# Side-chain changes in a minibinder for a Mut7-C domain protein

The starting design is a 79-residue helical minibinder aimed at a ubiquitin Mut7-C domain-containing protein from Anaerolineae. Its first two helices lie against the target's strands and adjoining loops, while the third meets the target's C-terminal tail.

Starting design: GEHISGDSAADVLEKLQDMGYREIASIAGHMLMNAGDPNKIREIKEKYDVKKVLERAEKYAKNELMRAFIRMLKRIYGV

Target: MVEVRVFGALWEHLEPRLELDLERCDVSVADLIARLGIDPAEVGIVTVDGRQSNFDKFVPASCRVCIFPLMSGG

Co-folded model of the target and the binder:
Amino acid sequence: MVEVRVFGALWEHLEPRLELDLERCDVSVADLIARLGIDPAEVGIVTVDGRQSNFDKFVPASCRVCIFPLMSGG
Amino acid sequence: GEHISGDSAADVLEKLQDMGYREIASIAGHMLMNAGDPNKIREIKEKYDVKKVLERAEKYAKNELMRAFIRMLKRIYGV
Repeated sequence: MVEVRVFGALWEHLEPRLELDLERCDVSVADLIARLGIDPAEVGIVTVDGRQSNFDKFVPASCRVCIFPLMSGG
Repeated sequence: GEHISGDSAADVLEKLQDMGYREIASIAGHMLMNAGDPNKIREIKEKYDVKKVLERAEKYAKNELMRAFIRMLKRIYGV
């Protein structure tokens, strides 16, 4: 199971805590973001088990993914 | 130095957000993930009043884990 945590006021309309069964090993961070309905241009940081990840990396079958929006200018 | 695990840090950020402080949780997450890069620390300090962010987080802290996390960030950011 992949535990997803969505942070920040920008995405307060989304479910902040999700559990997903990916059932595949070829789901990227970008794929996950798209499944959540998040605009990738709004993403600031993604962590996988506490380590910063880029969009191209595959999501492990069992992990915690935290998604933070871009820091606003002020 | 004080040692806070990645899972414990995530728990603190989630708790802040569950309490309704979504912006504070997001900013603290950015501060944590950039804590190893002096250039990023400087950029964050120029963009945000990190002292005020951490003081607000401290005001709302409900347990020692949250307070330890905030102390760690204060030390790293020099506030």

All structures and outcomes here are computed predictions about the interface, not measurements. Each variant changes one binder residue in the current lead, which is initially the starting design.

## Phenylalanine in place of Leu13

Gain, loss or no change from phenylalanine in place of Leu13?

Prediction: A large loss. Leu13, on helix 1, rests against target Phe7 and Phe68. The variant cannot be placed reliably, suggesting that another ring overcrowds this spot.

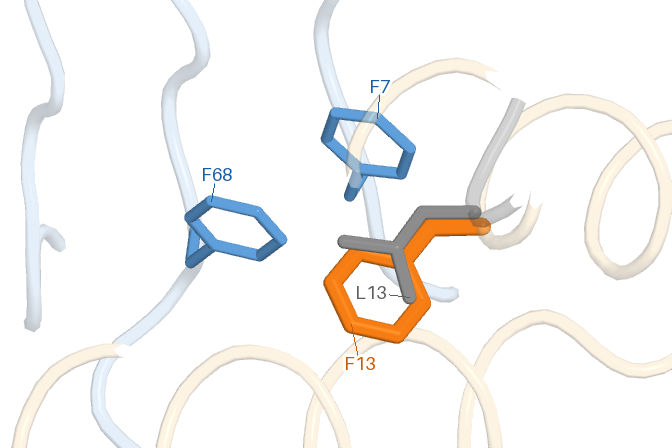
Leu13 (gray) and its phenylalanine replacement (orange), with target Phe7 and Phe68 (blue). Only one of the repeated predictions is pictured each time, with dashes for its possible hydrogen bonds; the description keeps to bonds found in a majority of the models.

## Alanine in place of Gly29

Does alanine in place of Gly29 leave predicted affinity intact?

Prediction: No, affinity drops. Gly29, on helix 2, only grazes target Phe68. Alanine leaves the docking uncertain, perhaps because even a methyl group needs too much room.

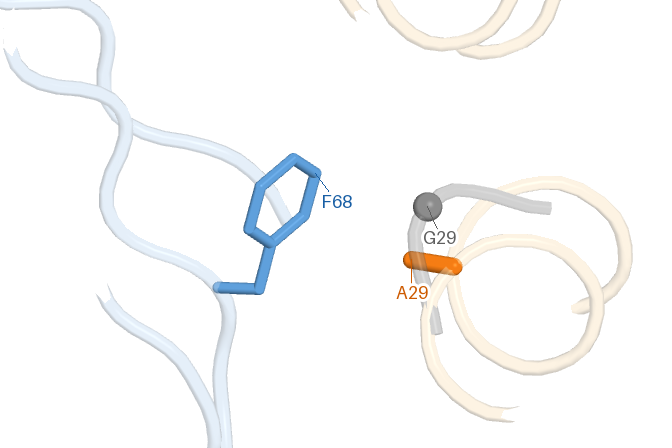
Alanine replacing Gly29, with target Phe68.

## Phenylalanine in place of Asn34

Does phenylalanine in place of Asn34 weaken or strengthen the modelled grip?

Prediction: It weakens it. Asn34, on helix 2, just brushes target Ile45, and the variant has no dependable placement. So slight a contact does not explain the loss.

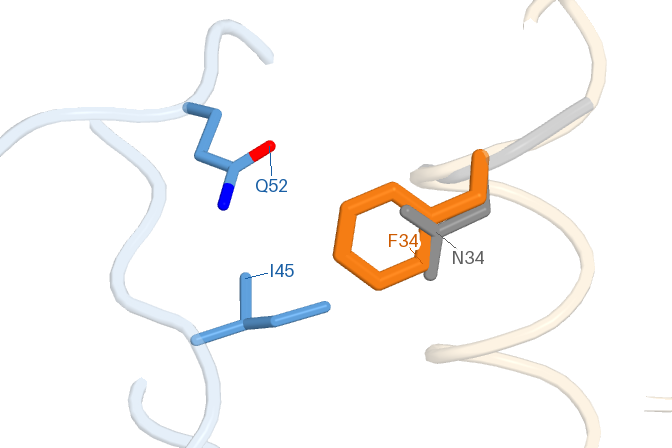
Phenylalanine replacing Asn34, overlaid on the earlier pose, with target Ile45 and Gln52.

## Glutamate in place of Arg22

Is predicted binding stronger or weaker with glutamate in place of Arg22?

Prediction: Much weaker. Arg22, on helix 2, hydrogen-bonds to the target's Gly8 backbone and lies along its Gly8, Ala9 and Glu12. No convincing complex forms with glutamate, which cannot donate that bond and may repel Glu12.

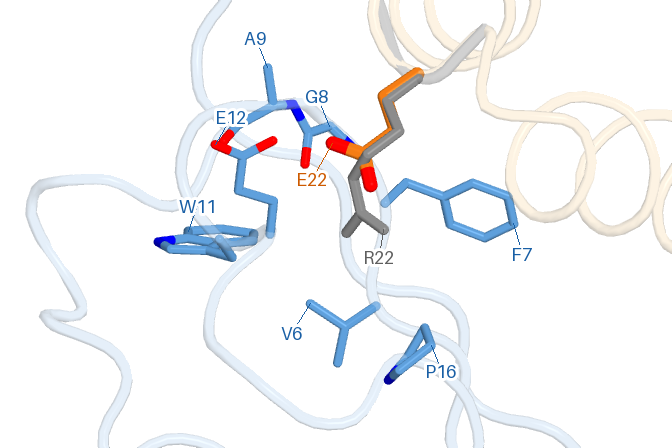
Glutamate replacing Arg22, overlaid on the earlier pose, with target Gly8, Ala9 and Glu12.

## Isoleucine in place of Gln17

What does isoleucine in place of Gln17 do to modelled binding?

Prediction: It weakens binding greatly. Gln17, on helix 1, hydrogen-bonds to the backbone of target Val6 and Gly8 and touches Phe7 between them. Isoleucine's side chain cannot make those bonds, which may be why the docking becomes unclear.

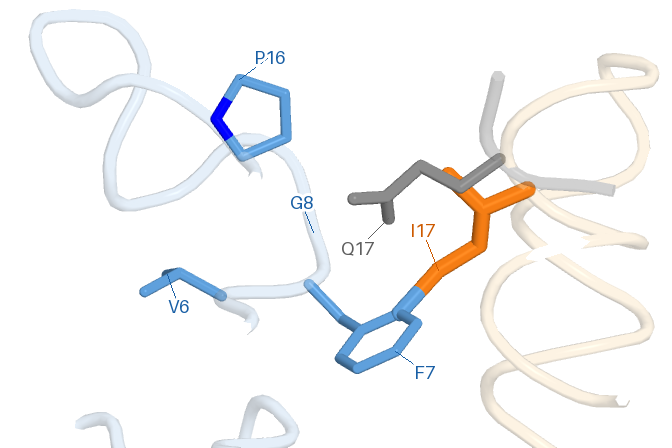
Isoleucine replacing Gln17, with target Val6, Phe7 and Gly8.

## Leucine in place of Lys47

Is leucine in place of Lys47 beneficial, detrimental or neutral?

Prediction: Detrimental. Lys47, on helix 3, runs along the target's tail, hydrogen-bonding to its backbone at Met71 and Ser72. The variant's placement is doubtful, plausibly because leucine lacks the amino group for those bonds.

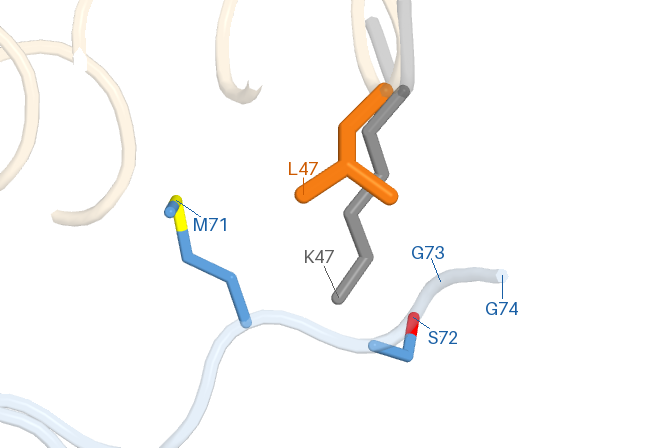
Leucine replacing Lys47, with target Met71, Ser72 and Gly73.

## Serine in place of Ala10

Gain, loss or no change from serine in place of Ala10?

Prediction: Essentially no change. Ala10, on helix 1, touches target Arg64. Serine hydrogen-bonds to that arginine, while binder Lys47 loses its packing against target Met71. The effects may cancel, and alanine stays.

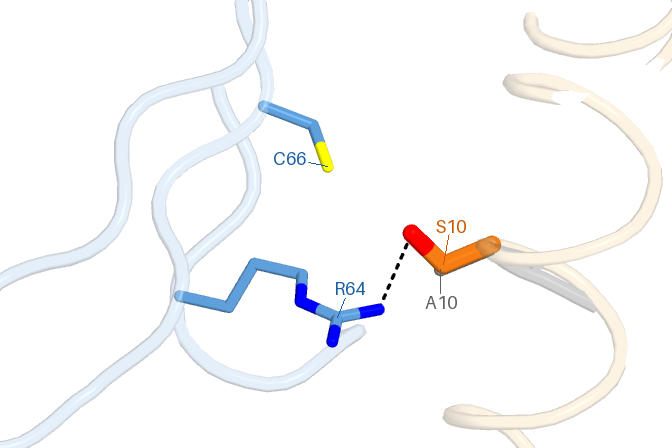
Serine replacing Ala10, with target Arg64 and Cys66.

## Tryptophan in place of Gln17

Does tryptophan in place of Gln17 leave predicted affinity intact?

Prediction: No, affinity falls. No reliable arrangement emerges, and the bulky indole probably cannot reproduce glutamine's bonds to the backbone of target Val6 and Gly8.

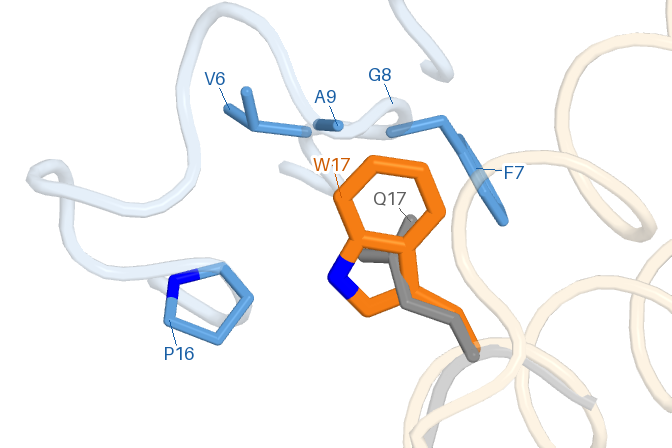
Tryptophan replacing Gln17, overlaid on the earlier pose, with target Val6, Phe7 and Gly8.

## Proline in place of Gln17

Would proline in place of Gln17 weaken or strengthen the modelled grip?

Prediction: It weakens it sharply. The binder's position becomes uncertain. Proline removes the amide that reaches the target backbone and may also distort helix 1.

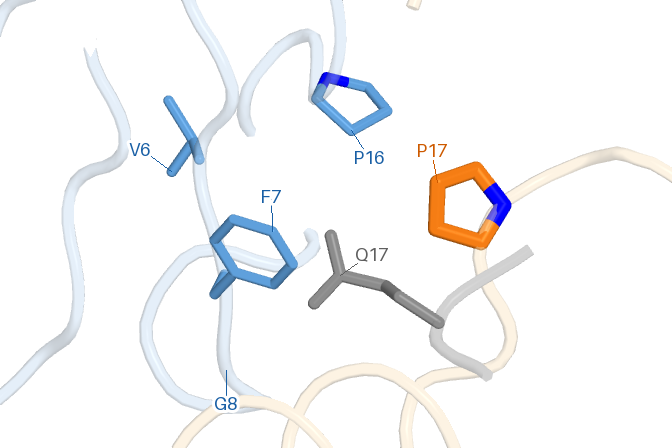
Proline replacing Gln17, overlaid on the earlier pose, with target Val6, Phe7 and Gly8.

## Asparagine in place of Arg22

Which word fits predicted binding with asparagine in place of Arg22: stronger or weaker?

Prediction: Weaker. The variant finds no trustworthy fit. Asparagine can donate hydrogen bonds, but it is uncharged and probably too short to follow arginine along target Gly8 and Glu12.

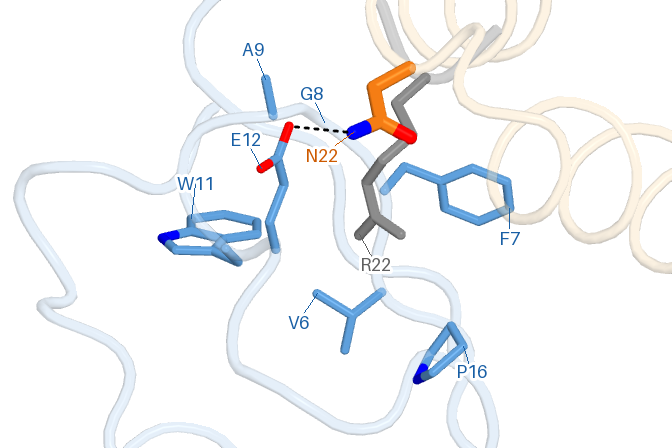
Asparagine replacing Arg22, with target Gly8, Ala9 and Glu12.

## Aspartate in place of Glu14

What does aspartate in place of Glu14 do to modelled binding?

Prediction: It weakens binding. Glu14, on helix 1, touches target Phe7 and forms salt bridges with target Arg5, Arg17 and Arg64. The shorter aspartate keeps the charge yet docks ambiguously, suggesting that reach matters too.

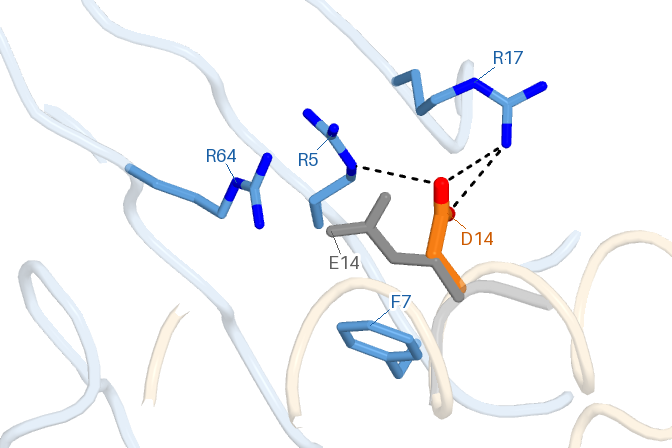
Aspartate replacing Glu14, with target Arg5, Phe7, Arg17 and Arg64.

## Leucine in place of Ala10

Which label suits leucine in place of Ala10: beneficial, detrimental or neutral?

Prediction: Highly beneficial. Leucine keeps the contact with target Arg64 and extends to Cys66, probably filling space that alanine and serine leave open. Binder Asp7 gains a salt bridge to Arg64. Target Met71 gains a backbone hydrogen bond from binder Tyr48 and touches binder Ile27 instead of Ile44, while binder Met33 leaves target Arg51. This variant becomes the current lead.

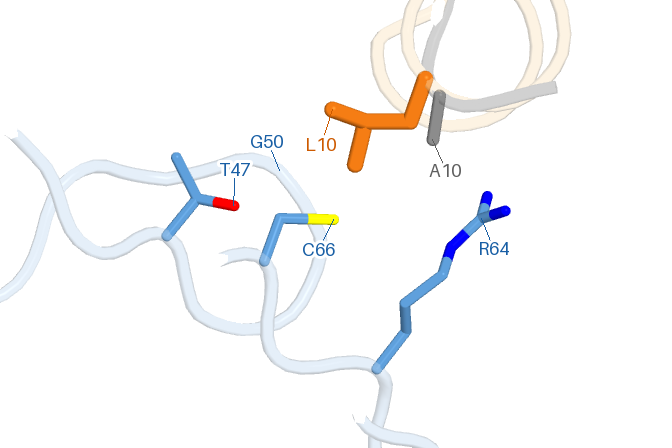
Leucine replacing Ala10, with target Arg64 and Cys66.

## Tryptophan in place of Arg22

Gain, loss or no change from tryptophan in place of Arg22?

Prediction: A large loss. In the current lead, arginine still bonds to target Gly8 and rests on Glu12. Tryptophan yields no clear docking, perhaps because its rigid, neutral ring fits this loop poorly.

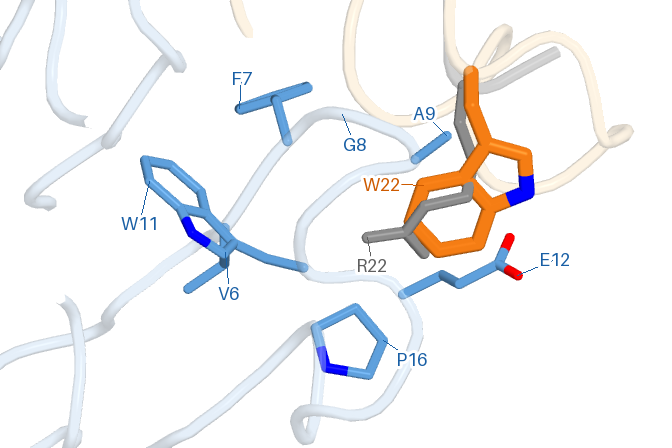
Tryptophan replacing Arg22, with target Gly8 and Glu12.

## Phenylalanine in place of Met33

Does phenylalanine in place of Met33 leave predicted affinity unchanged?

Prediction: No, affinity increases. Met33, on helix 2, lies against target Ile45 and Thr47. Phenylalanine keeps both, adds target Gln52 and Phe68, and hydrogen-bonds to Gln52 through its own backbone. The broader ring seems to cover this patch better. Binder Ile44 also displaces Ile27 as a contact of target Met71. The change is kept.

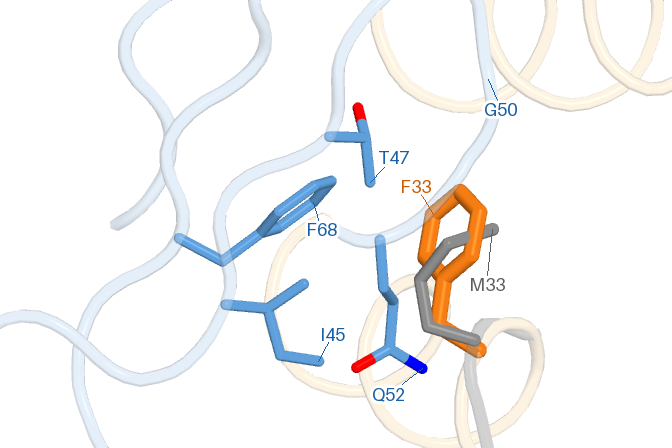
Phenylalanine replacing Met33, with target Ile45, Thr47, Gln52 and Phe68.

## Glutamine in place of Tyr21

Does glutamine in place of Tyr21 weaken or strengthen the modelled grip?

Prediction: It strengthens it. Neither residue at this loop position touches the target consistently. Binder Leu10 now reaches target Phe68, so the benefit may be indirect. Gln21 joins the current lead.

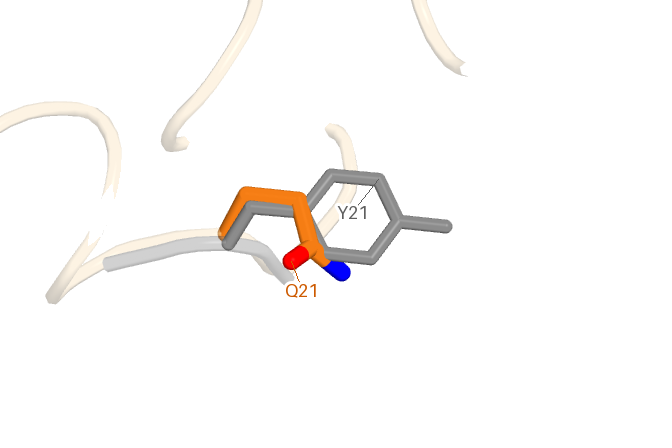
Glutamine replacing Tyr21, with no target residue near enough to draw.

## Threonine in place of Arg22

Is predicted binding stronger or weaker with threonine in place of Arg22?

Prediction: Much weaker. Arginine now hydrogen-bonds to the backbone of both target Val6 and Gly8. Threonine still touches Gly8 but loses those bonds and the Glu12 contact, probably for lack of reach. Binder Ala25 also parts from target Phe7, although binder Glu14 gains packing against target Arg17.

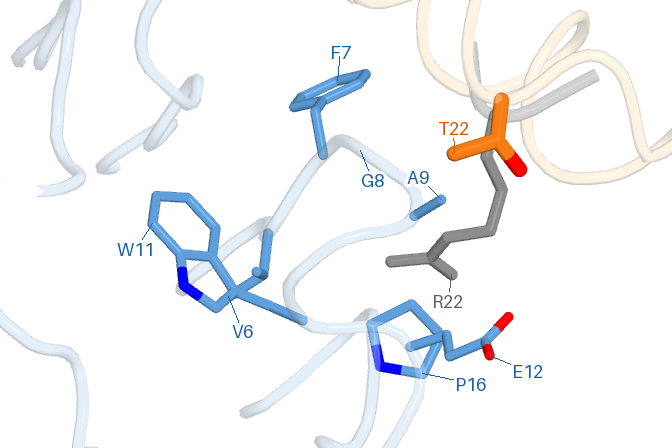
Threonine replacing Arg22, with target Val6, Gly8 and Glu12.

## Phenylalanine in place of Leu32

What does phenylalanine in place of Leu32 do to modelled binding?

Prediction: It strengthens binding. This helix 2 position makes no lasting target contact before or after. Binder Asp7 gains a hydrogen bond to the target's Gly50 backbone, while binder Phe33 loses touch with target Ile45 and Phe68. These shifts do not clearly explain the gain. The change is carried forward.

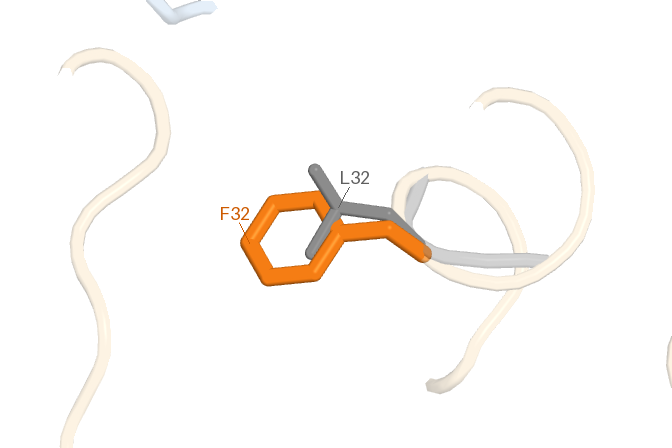
Phenylalanine replacing Leu32, with no target residue near enough to draw.

## Methionine in place of His30

Is methionine in place of His30 beneficial, detrimental or neutral?

Prediction: Detrimental. His30, on helix 2, sits against target Gly44, Ile45 and Met71 and hydrogen-bonds to the target's Pro69 backbone. Methionine touches only Pro69 and Met71, and the missing bond probably contributes to the loss. Binder Phe33 regains target Ile45 and Phe68, but binder Glu14 slips off target Phe7. Histidine stays.

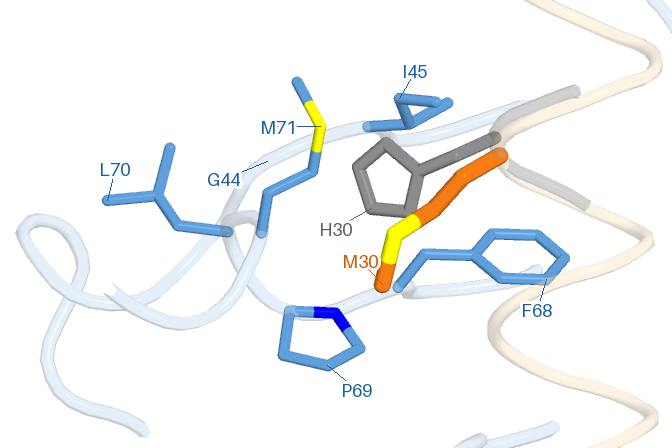
Methionine replacing His30, with target Gly44, Ile45, Pro69 and Met71.

## What does this target want from a binder?

The best design combines Leu10, Gln21, Phe32 and Phe33. Its interface is confidently modelled, and it is predicted to bind far better than the start.

Final design: GEHISGDSALDVLEKLQDMGQREIASIAGHMFFNAGDPNKIREIKEKYDVKKVLERAEKYAKNELMRAFIRMLKRIYGV

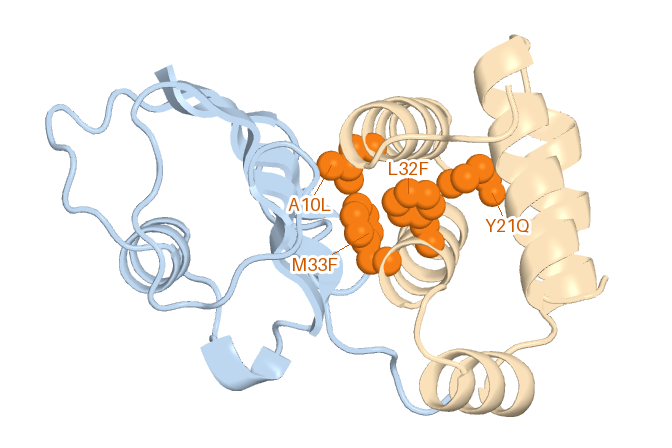
The final complex, with the target pale blue, the binder pale orange and the changed side chains as orange spheres.

The predictions favor fitted nonpolar side chains over the target's strands: binder Leu10 against Cys66 and Phe68, binder Leu13 against Phe7 and Phe68, and binder Phe33 against Thr47 and Gln52. Around these, they favor hydrogen bonds to the target's backbone from Gln17, Arg22 and His30, lysine at position 47 beside the tail, and Glu14 reaching the target's arginine cluster. Binder Gln21 and Phe32 appear to help indirectly.

They argue against enlarging binder Leu13 or Gly29, putting phenylalanine at position 34, shortening Glu14, or giving up the backbone-bonding side chains. Every replacement tried for Gln17 or Arg22 lowers predicted binding.